Interviewer: The target is adenylosuccinate synthase from Methylobacteriaceae, possibly a single domain: MKTHAIPLFLALSLATGHVLAHGEAPQAVHGGLVQEAQEMWLELVVKGTEVTVYVLDEARKPVPASQIVGTATVLVGGKSYKVDLSPTGANSVQGTLPVAATSQIVATVSLKIGGKAATARFTNKA

The starting design is a 65-residue minibinder: MTAIERIDRLEDEFHRSLDAVNKGEPPSTPMGEAAAPSSGEEARLVIFDRHMALVNRVPREDAAQ

A model of the two together, with the target as the first chain:
């Protein structure tokens, strides 16, 4: 009985986890890391020197960038860098690191959104 | 003091601690046993963890309203 048949688990190929249980967090739409803060969803994208945070509200709708003020503090090369974030897209704020980031991310994002403080830690280090 | 003001103070302390480590000084926060970190990255990770723990203890009433 050889069975790598692939039972049902193939059906999970779409997996996502369990899929079924339903996503609690939204998928990373911009290829970054997603965290919840204050019932909102923050997606952090760090590419090179650019640090971008996208914000969705509790209904997963874009939060206008004009309502977002904040900073990101990113660990790069054994040092930490504070980056002030400014509106750059419809629901995104962005700032620039003085050195290029690596693929391993450790950061904290601290936002004030409409008078609410939302702070989240992001990491992809195993 | 409001939740926003508490968060602001915690962020000031967080950044001061990171600035001290960037200059090669001991962190200003009492990290205790984080055994003397063998690299600046380890010290910063401890500071990041402590900051999130403190932020998570701030009551969210003002922030939720």
């Amino acid at each position: 009985m050889k069975t790598h048949a692939i039972p049902l688990f193939l059906a999970l190929s779409l997996a996502t986890g369990h899929v079924l249980a339903h996503g609690e967090a939204p998928q990373a739409v911009h290829g970054g890391l997603v965290q919840e803060a204050q019932e909102m969803w923050l997606e952090l994208v760090v590419k090179g020197t650019e640090v971008t945070v996208y914000v969705l509200d509790e209904a997963r709708k874009p939060v206008p960038a004009s309502q977002i003020v904040g900073t990101a503090t990113v660990l790069v090369g054994g040092k930490s860098y504070k980056v002030d974030l400014s509106p750059t897209g419809a629901n995104s704020v962005q700032g620039t690191l003085p050195v290029a980031a690596t693929s391993q991310i450790v950061a904290t994002v601290s936002l004030k959104i409409g008078g609410k403080a939302a702070t989240a830690r992001f990491t992809n280090k195993a | 003091m409001t939740a926003i003001e508490r968060i602001d103070r915690l962020e000031d302390e967080f950044h001061r601690s990171l600035d001290a480590v960037n200059k090669g000084e001991p962190p200003s926060t009492p990290m205790g046993e984080a055994a003397a970190p063998s690299s600046g990255e380890e010290a910063r990770l401890v500071i990041f963890d402590r900051h999130m723990a403190l932020v998570n203890r701030v009551p969210r009433e003002d922030a939720a309203q």

Where do they meet?

Designer: The binder's first and third helices lie across the target's strands, which present Thr73, Leu75, Ser80, Val106 and Arg121, among others. All structures and binding effects here are model predictions, and experiments might disagree. Each step mutates the template, the best binder so far.

Interviewer: Tell me if Arg44Tyr compromises binding.

Designer: It doesn't; predicted binding is much stronger. Both side chains, in the third helix, rest against the target's Leu75, Gly78, Lys79 and Ser80, though arginine's hydrogen bond to the Gly78 backbone disappears. Removing a positive charge beside Lys79 may be what helps. This becomes the template.

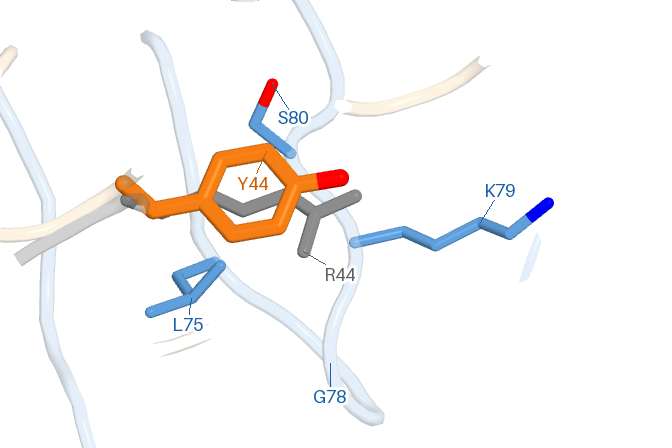
Arg44Tyr beside Leu75, Gly78, Lys79 and Ser80, with the old side chain gray, the new one orange and target residues blue. Only one of the repeated predictions is pictured each time, with dashes for its possible hydrogen bonds; the text counts only contacts that most of the models share.

Interviewer: I'm thinking about Leu18Gln. Worth it?

Designer: Probably not; binding is predicted to fall sharply. This first-helix leucine leans on the target's Ser80, and with glutamine no reliable binding arrangement emerges. The spot may need a nonpolar side chain.

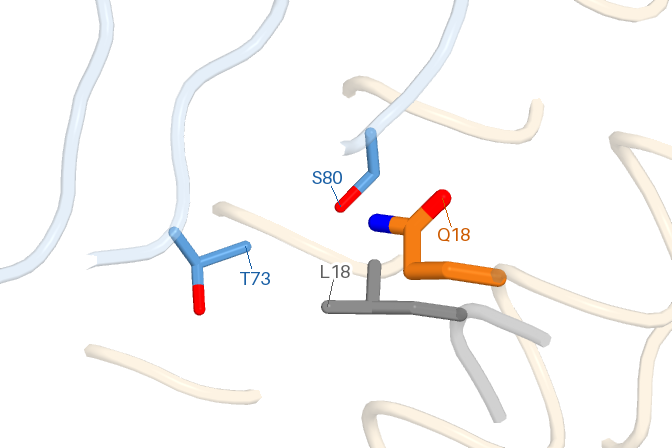
Leu18Gln near the target's Thr73 and Ser80.

Interviewer: Is Leu45Phe expected to increase affinity?

Designer: No; a decrease is expected. The third-helix leucine only grazes the target's Leu75, Val106 and Arg121. Phenylalanine sits more firmly against Leu75 and Val106, so the contacts don't explain the loss.

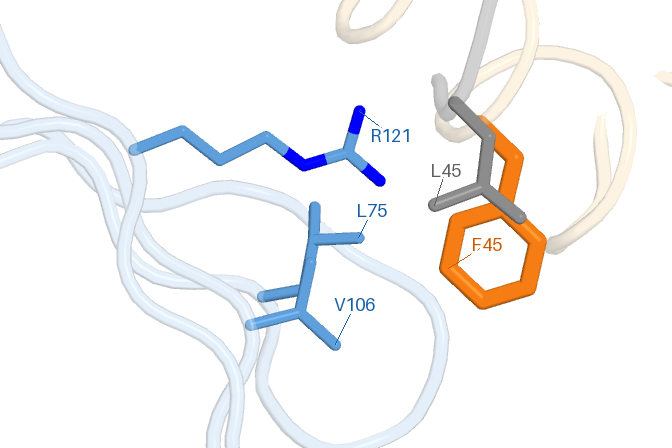
Leu45Phe with the target's Leu75, Val106 and Arg121.

Interviewer: Is Pro59Glu predicted to strengthen or weaken binding?

Designer: Predicted to strengthen it greatly. Proline makes no lasting target contact, whereas glutamate hydrogen-bonds to Gln38 in a target loop. That probably anchors the end of the third helix, which may also benefit from losing a proline. The template takes this mutation.

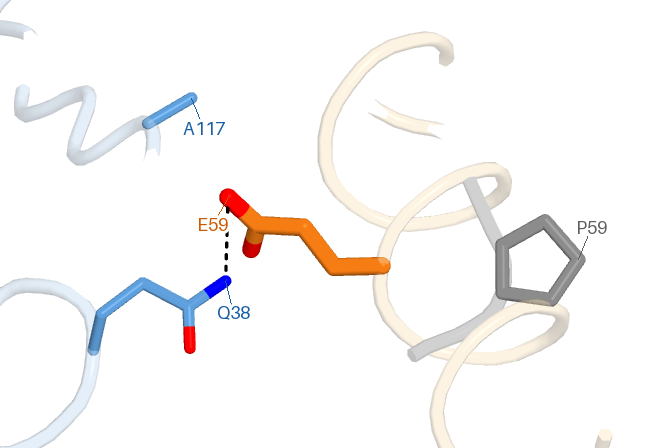
Pro59Glu with the target's Gln38 and Ala117.

Interviewer: Tell me if Tyr44Glu compromises binding.

Designer: No, predicted binding is intact. In this template tyrosine hydrogen-bonds to the target's Gly78 backbone. Glutamate bonds to Ser80 instead and still touches Leu75 and Lys79, where its negative charge may compensate for the missing ring. With no gain, tyrosine stays.

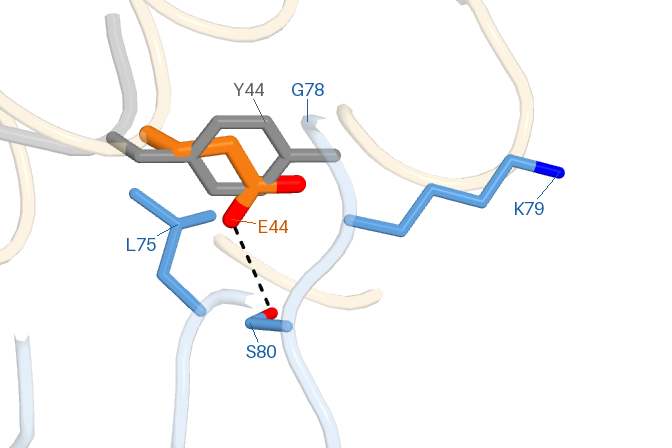
Tyr44Glu among the target's Leu75, Gly78, Lys79 and Ser80.

Interviewer: Would Phe48Lys be worth it?

Designer: Probably not; a steep fall in binding is predicted. From the third helix, phenylalanine covers the target's Thr73, Leu75, Val106 and Ala107. Lysine abandons that largely nonpolar patch and brings positive charge near the target's Arg121, while the binder's Phe14, His15 and Leu18 lose contacts. The ring seems to support the whole arrangement.

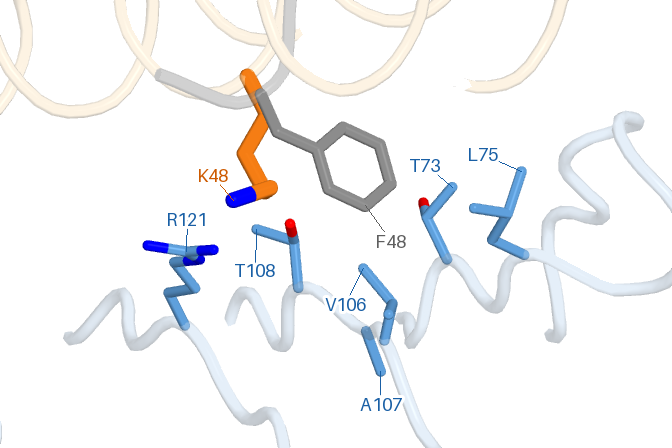
Phe48Lys with the target's Thr73, Leu75, Val106, Ala107, Thr108 and Arg121.

Interviewer: Is Glu11Asn expected to increase affinity?

Designer: No; no change is expected. The first-helix glutamate hydrogen-bonds to the target's Ser110, which the shorter asparagine hardly reaches. That bond apparently contributes little, and the template is unchanged.

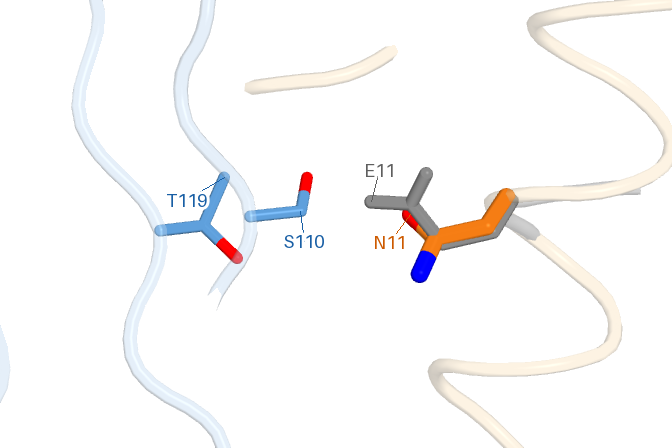
Glu11Asn near the target's Ser110 and Thr119.

Interviewer: Does Leu18Tyr strengthen or weaken predicted binding?

Designer: It weakens it severely. Leucine's fit against the target's Ser80 gives way to a complex that can't be placed with confidence. Size may matter here as well as polarity.

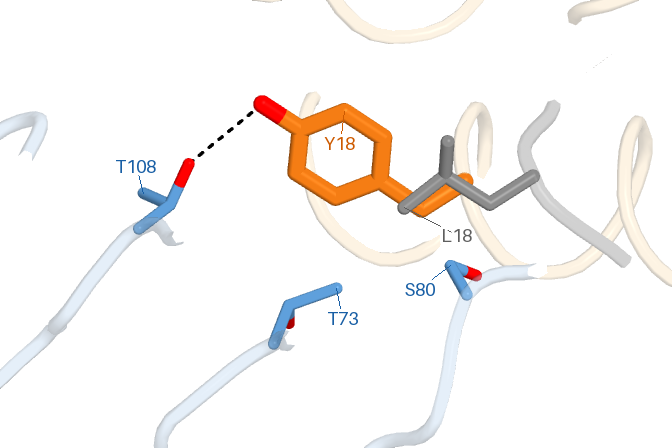
Leu18Tyr with the target's Thr73, Ser80 and Thr108.

Interviewer: Tell me if Phe14Leu compromises binding.

Designer: Yes, predicted binding is badly compromised. This first-helix ring lies against the target's Thr73, and leucine leaves the docking uncertain. Both are hydrophobic, so the ring's broad, flat shape probably matters.

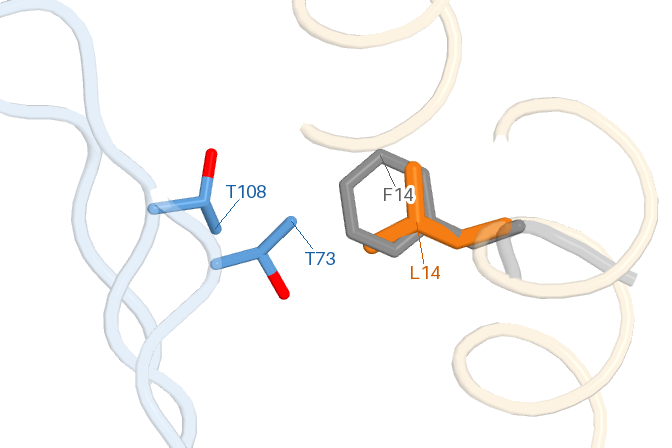
Phe14Leu beside the target's Thr73 and Thr108.

Interviewer: What about Leu45Glu? Worth it?

Designer: Probably not; binding is predicted to fall. Leucine's light contact with the target's Leu75 and Val106 goes, and glutamate only brushes Arg121 and Lys125. It may be giving up nonpolar contact without earning a salt bridge.

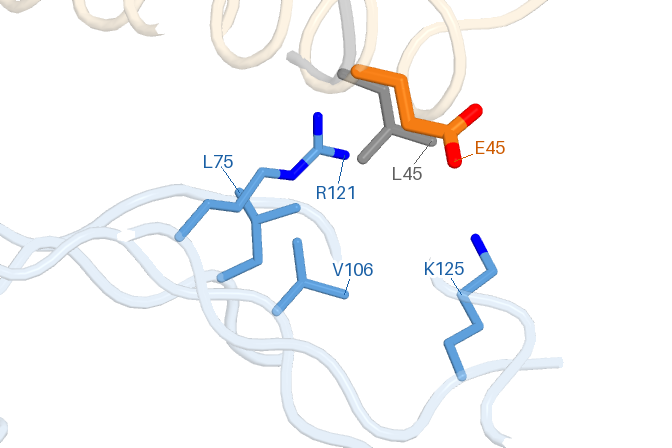
Leu45Glu with the target's Leu75, Val106, Arg121 and Lys125.

Interviewer: Is Leu18Glu/Asn22Ser expected to increase affinity?

Designer: No; a large decrease is expected. In the template, leucine touches the target's Ser80 and asparagine, one helical turn along, hydrogen-bonds to its backbone. The variant has no dependable docking. That fits the earlier sensitivity at position 18, but the two effects can't be separated.

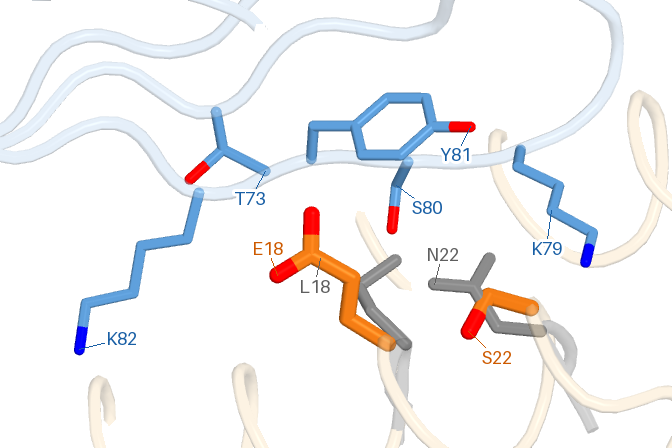
Leu18Glu/Asn22Ser laid onto the earlier design's pose, near the target's Thr73, Lys79, Ser80, Tyr81 and Lys82.

Interviewer: Is Asp49Arg predicted to strengthen or weaken binding?

Designer: Predicted to weaken it greatly. The third-helix aspartate forms a salt bridge with the target's Arg121. Arginine puts two positive charges together, presumably turning attraction into repulsion.

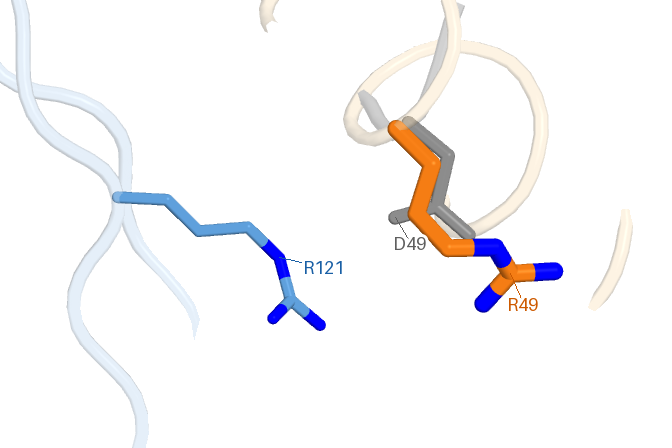
Asp49Arg opposite the target's Arg121.

Interviewer: Tell me if Phe14Tyr compromises binding.

Designer: No, predicted binding holds about level. The ring trades contact with the target's Thr73 for a hydrogen bond to Thr108. Elsewhere the binder's Asn22 and Phe48 gain contacts while His15 and Leu18 lose some, perhaps cancelling out. Phenylalanine stays.

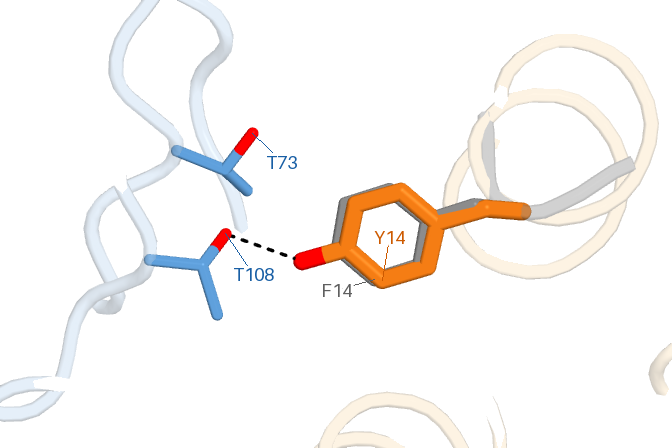
Phe14Tyr near the target's Thr73 and Thr108, with the old binder laid onto the new pose.

Interviewer: I'm considering Ile4Val/Glu11Leu. Worth it?

Designer: Probably, yes. A gain in binding is predicted. Early in the first helix, isoleucine meets the target's Lys116 and Ala117, while valine only skims Lys112, Gly115 and Ala117. Leucine replaces the hydrogen bond to the target's Ser110 with close packing. The binder's His15 now hydrogen-bonds to the target's Thr73, and its Phe48 reaches Thr108 and Arg121. The helices may seat better, but neither mutation can be credited alone. Both enter the template.

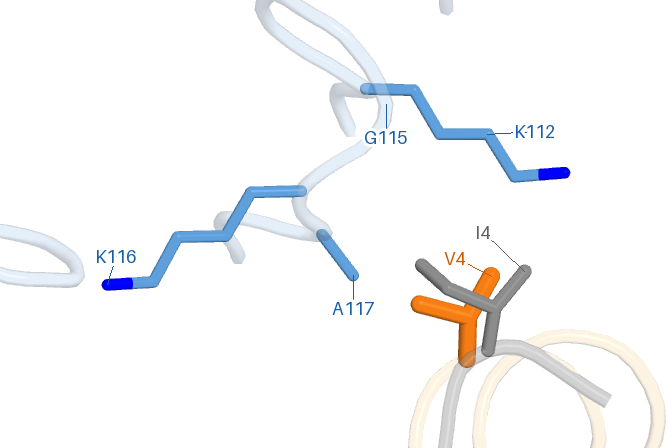
Ile4Val with the target's Lys112, Gly115, Lys116 and Ala117.

Interviewer: Is Ser38Tyr expected to increase affinity?

Designer: Yes, an increase is expected. Neither side chain, in a binder loop, holds a target contact. The binder's Glu59 regains packing against the target's Gln38, lost in the previous step, so the effect may be indirect, but its cause is unclear. The mutation carries forward.

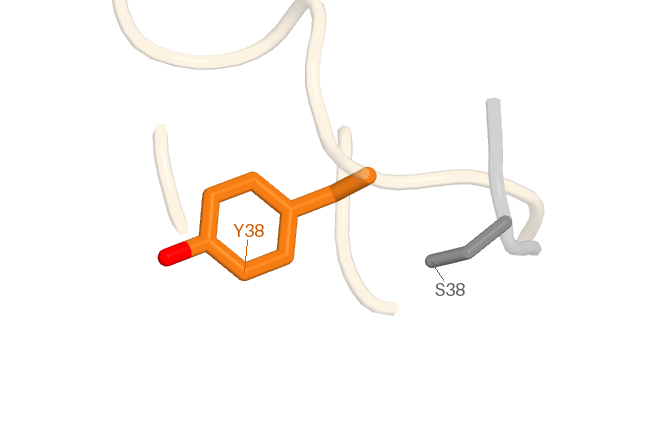
Ser38Tyr, with the old binder laid onto the new pose and no target residue close enough to draw.

Interviewer: Would Leu18Tyr/Glu41Ile strengthen or weaken binding?

Designer: It's predicted to weaken it greatly. Tyrosine extends beyond the target's Ser80 to Thr73 and Leu75, and the binder's Phe48 loses Thr73, suggesting crowding. In the third helix, isoleucine swaps glutamate's salt bridge with the target's Lys125 for a faint touch on Leu75. Leu18Tyr alone was very damaging earlier, so it could account for this.

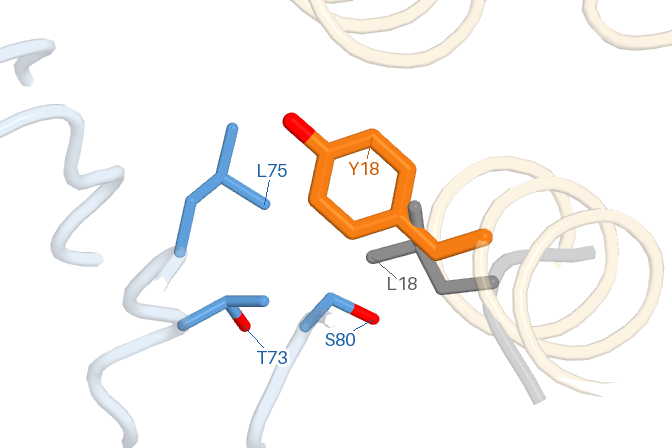
Leu18Tyr against the target's Thr73, Leu75 and Ser80.

Interviewer: Tell me if Tyr44Trp compromises binding.

Designer: Yes, binding is predicted to suffer. Tryptophan keeps tyrosine's contacts with the target's Leu75, Gly78, Lys79 and Ser80, including the backbone hydrogen bond. The contacts offer no explanation, though the larger ring may fit less comfortably.

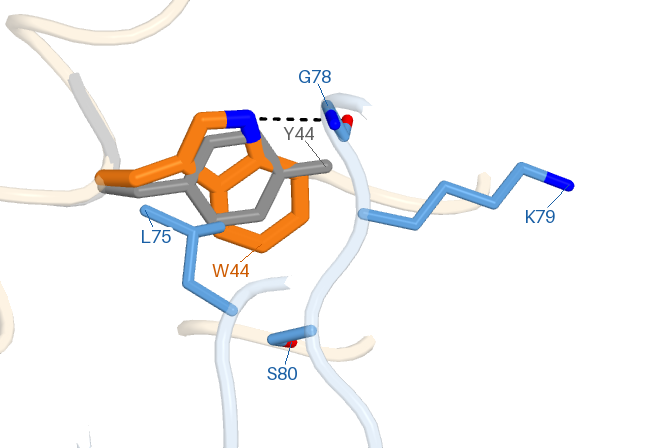
Tyr44Trp beside the target's Leu75, Gly78, Lys79 and Ser80.

Interviewer: Is Phe14Tyr worth it on the current template?

Designer: Probably not; this time binding is predicted to fall. Phenylalanine now touches both Thr73 and Thr108 on the target. Tyrosine keeps Thr73 and hydrogen-bonds to Thr108, but the binder's His15 loses its bond to Thr73, and its Leu45 and Val55 lose packing. Accommodating the hydroxyl seems to cost more in this setting.

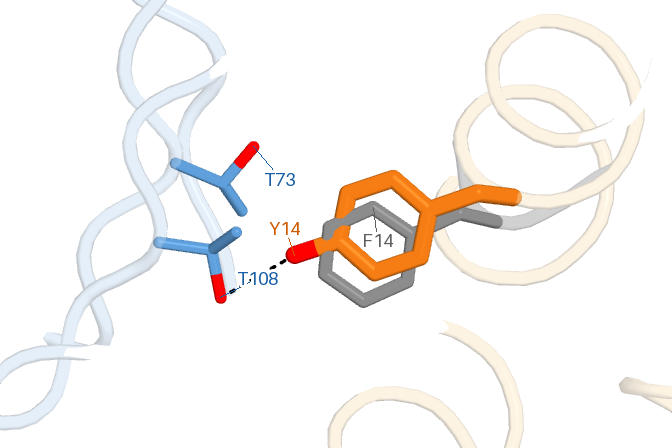
Phe14Tyr with the target's Thr73 and Thr108.

Interviewer: Is Glu41Gln expected to increase affinity?

Designer: No; no change is expected. The salt bridge to the target's Lys125 gives way to contact with Leu75. Either the bridge adds little or the new contact offsets it. Glutamate stays.

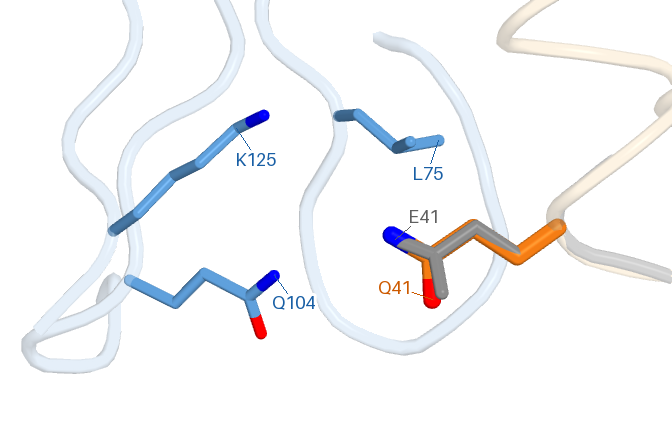
Glu41Gln near the target's Leu75, Gln104 and Lys125.

Interviewer: Which design comes out best?

Designer: The one carrying Ile4Val/Glu11Leu/Ser38Tyr/Arg44Tyr/Pro59Glu. Its interface is confidently modelled, and it is predicted to bind far better than the start: MTAVERIDRLLDEFHRSLDAVNKGEPPSTPMGEAAAPYSGEEAYLVIFDRHMALVNRVEREDAAQ

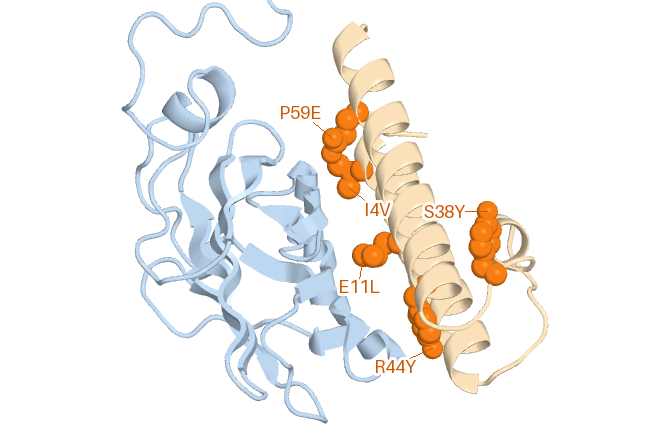
The final complex, with the target pale blue, the binder pale orange and side chains that differ from the start as orange spheres.

Interviewer: So what does this target want from a binder?

Designer: The predictions favor phenylalanine at binder positions 14 and 48, covering the target's surface around Thr73, Val106 and Thr108, with leucine at 18 and 45. They favor aspartate at 49 opposite the target's Arg121, and glutamate at 59 reaching its Gln38. At 44, tyrosine suits the patch from the target's Leu75 to Ser80, and glutamate does about as well. Val4 and Leu11 are favored as a pair, and the binder's Tyr38 helps without a steady target contact. Position 41 tolerates losing its charge.

They disfavor positive charges near the target's Arg121 or Lys79, polar or bulky replacements at 18, losing the ring at 14 or 48, glutamate at 45, and larger side chains than tyrosine at 44 or leucine at 45.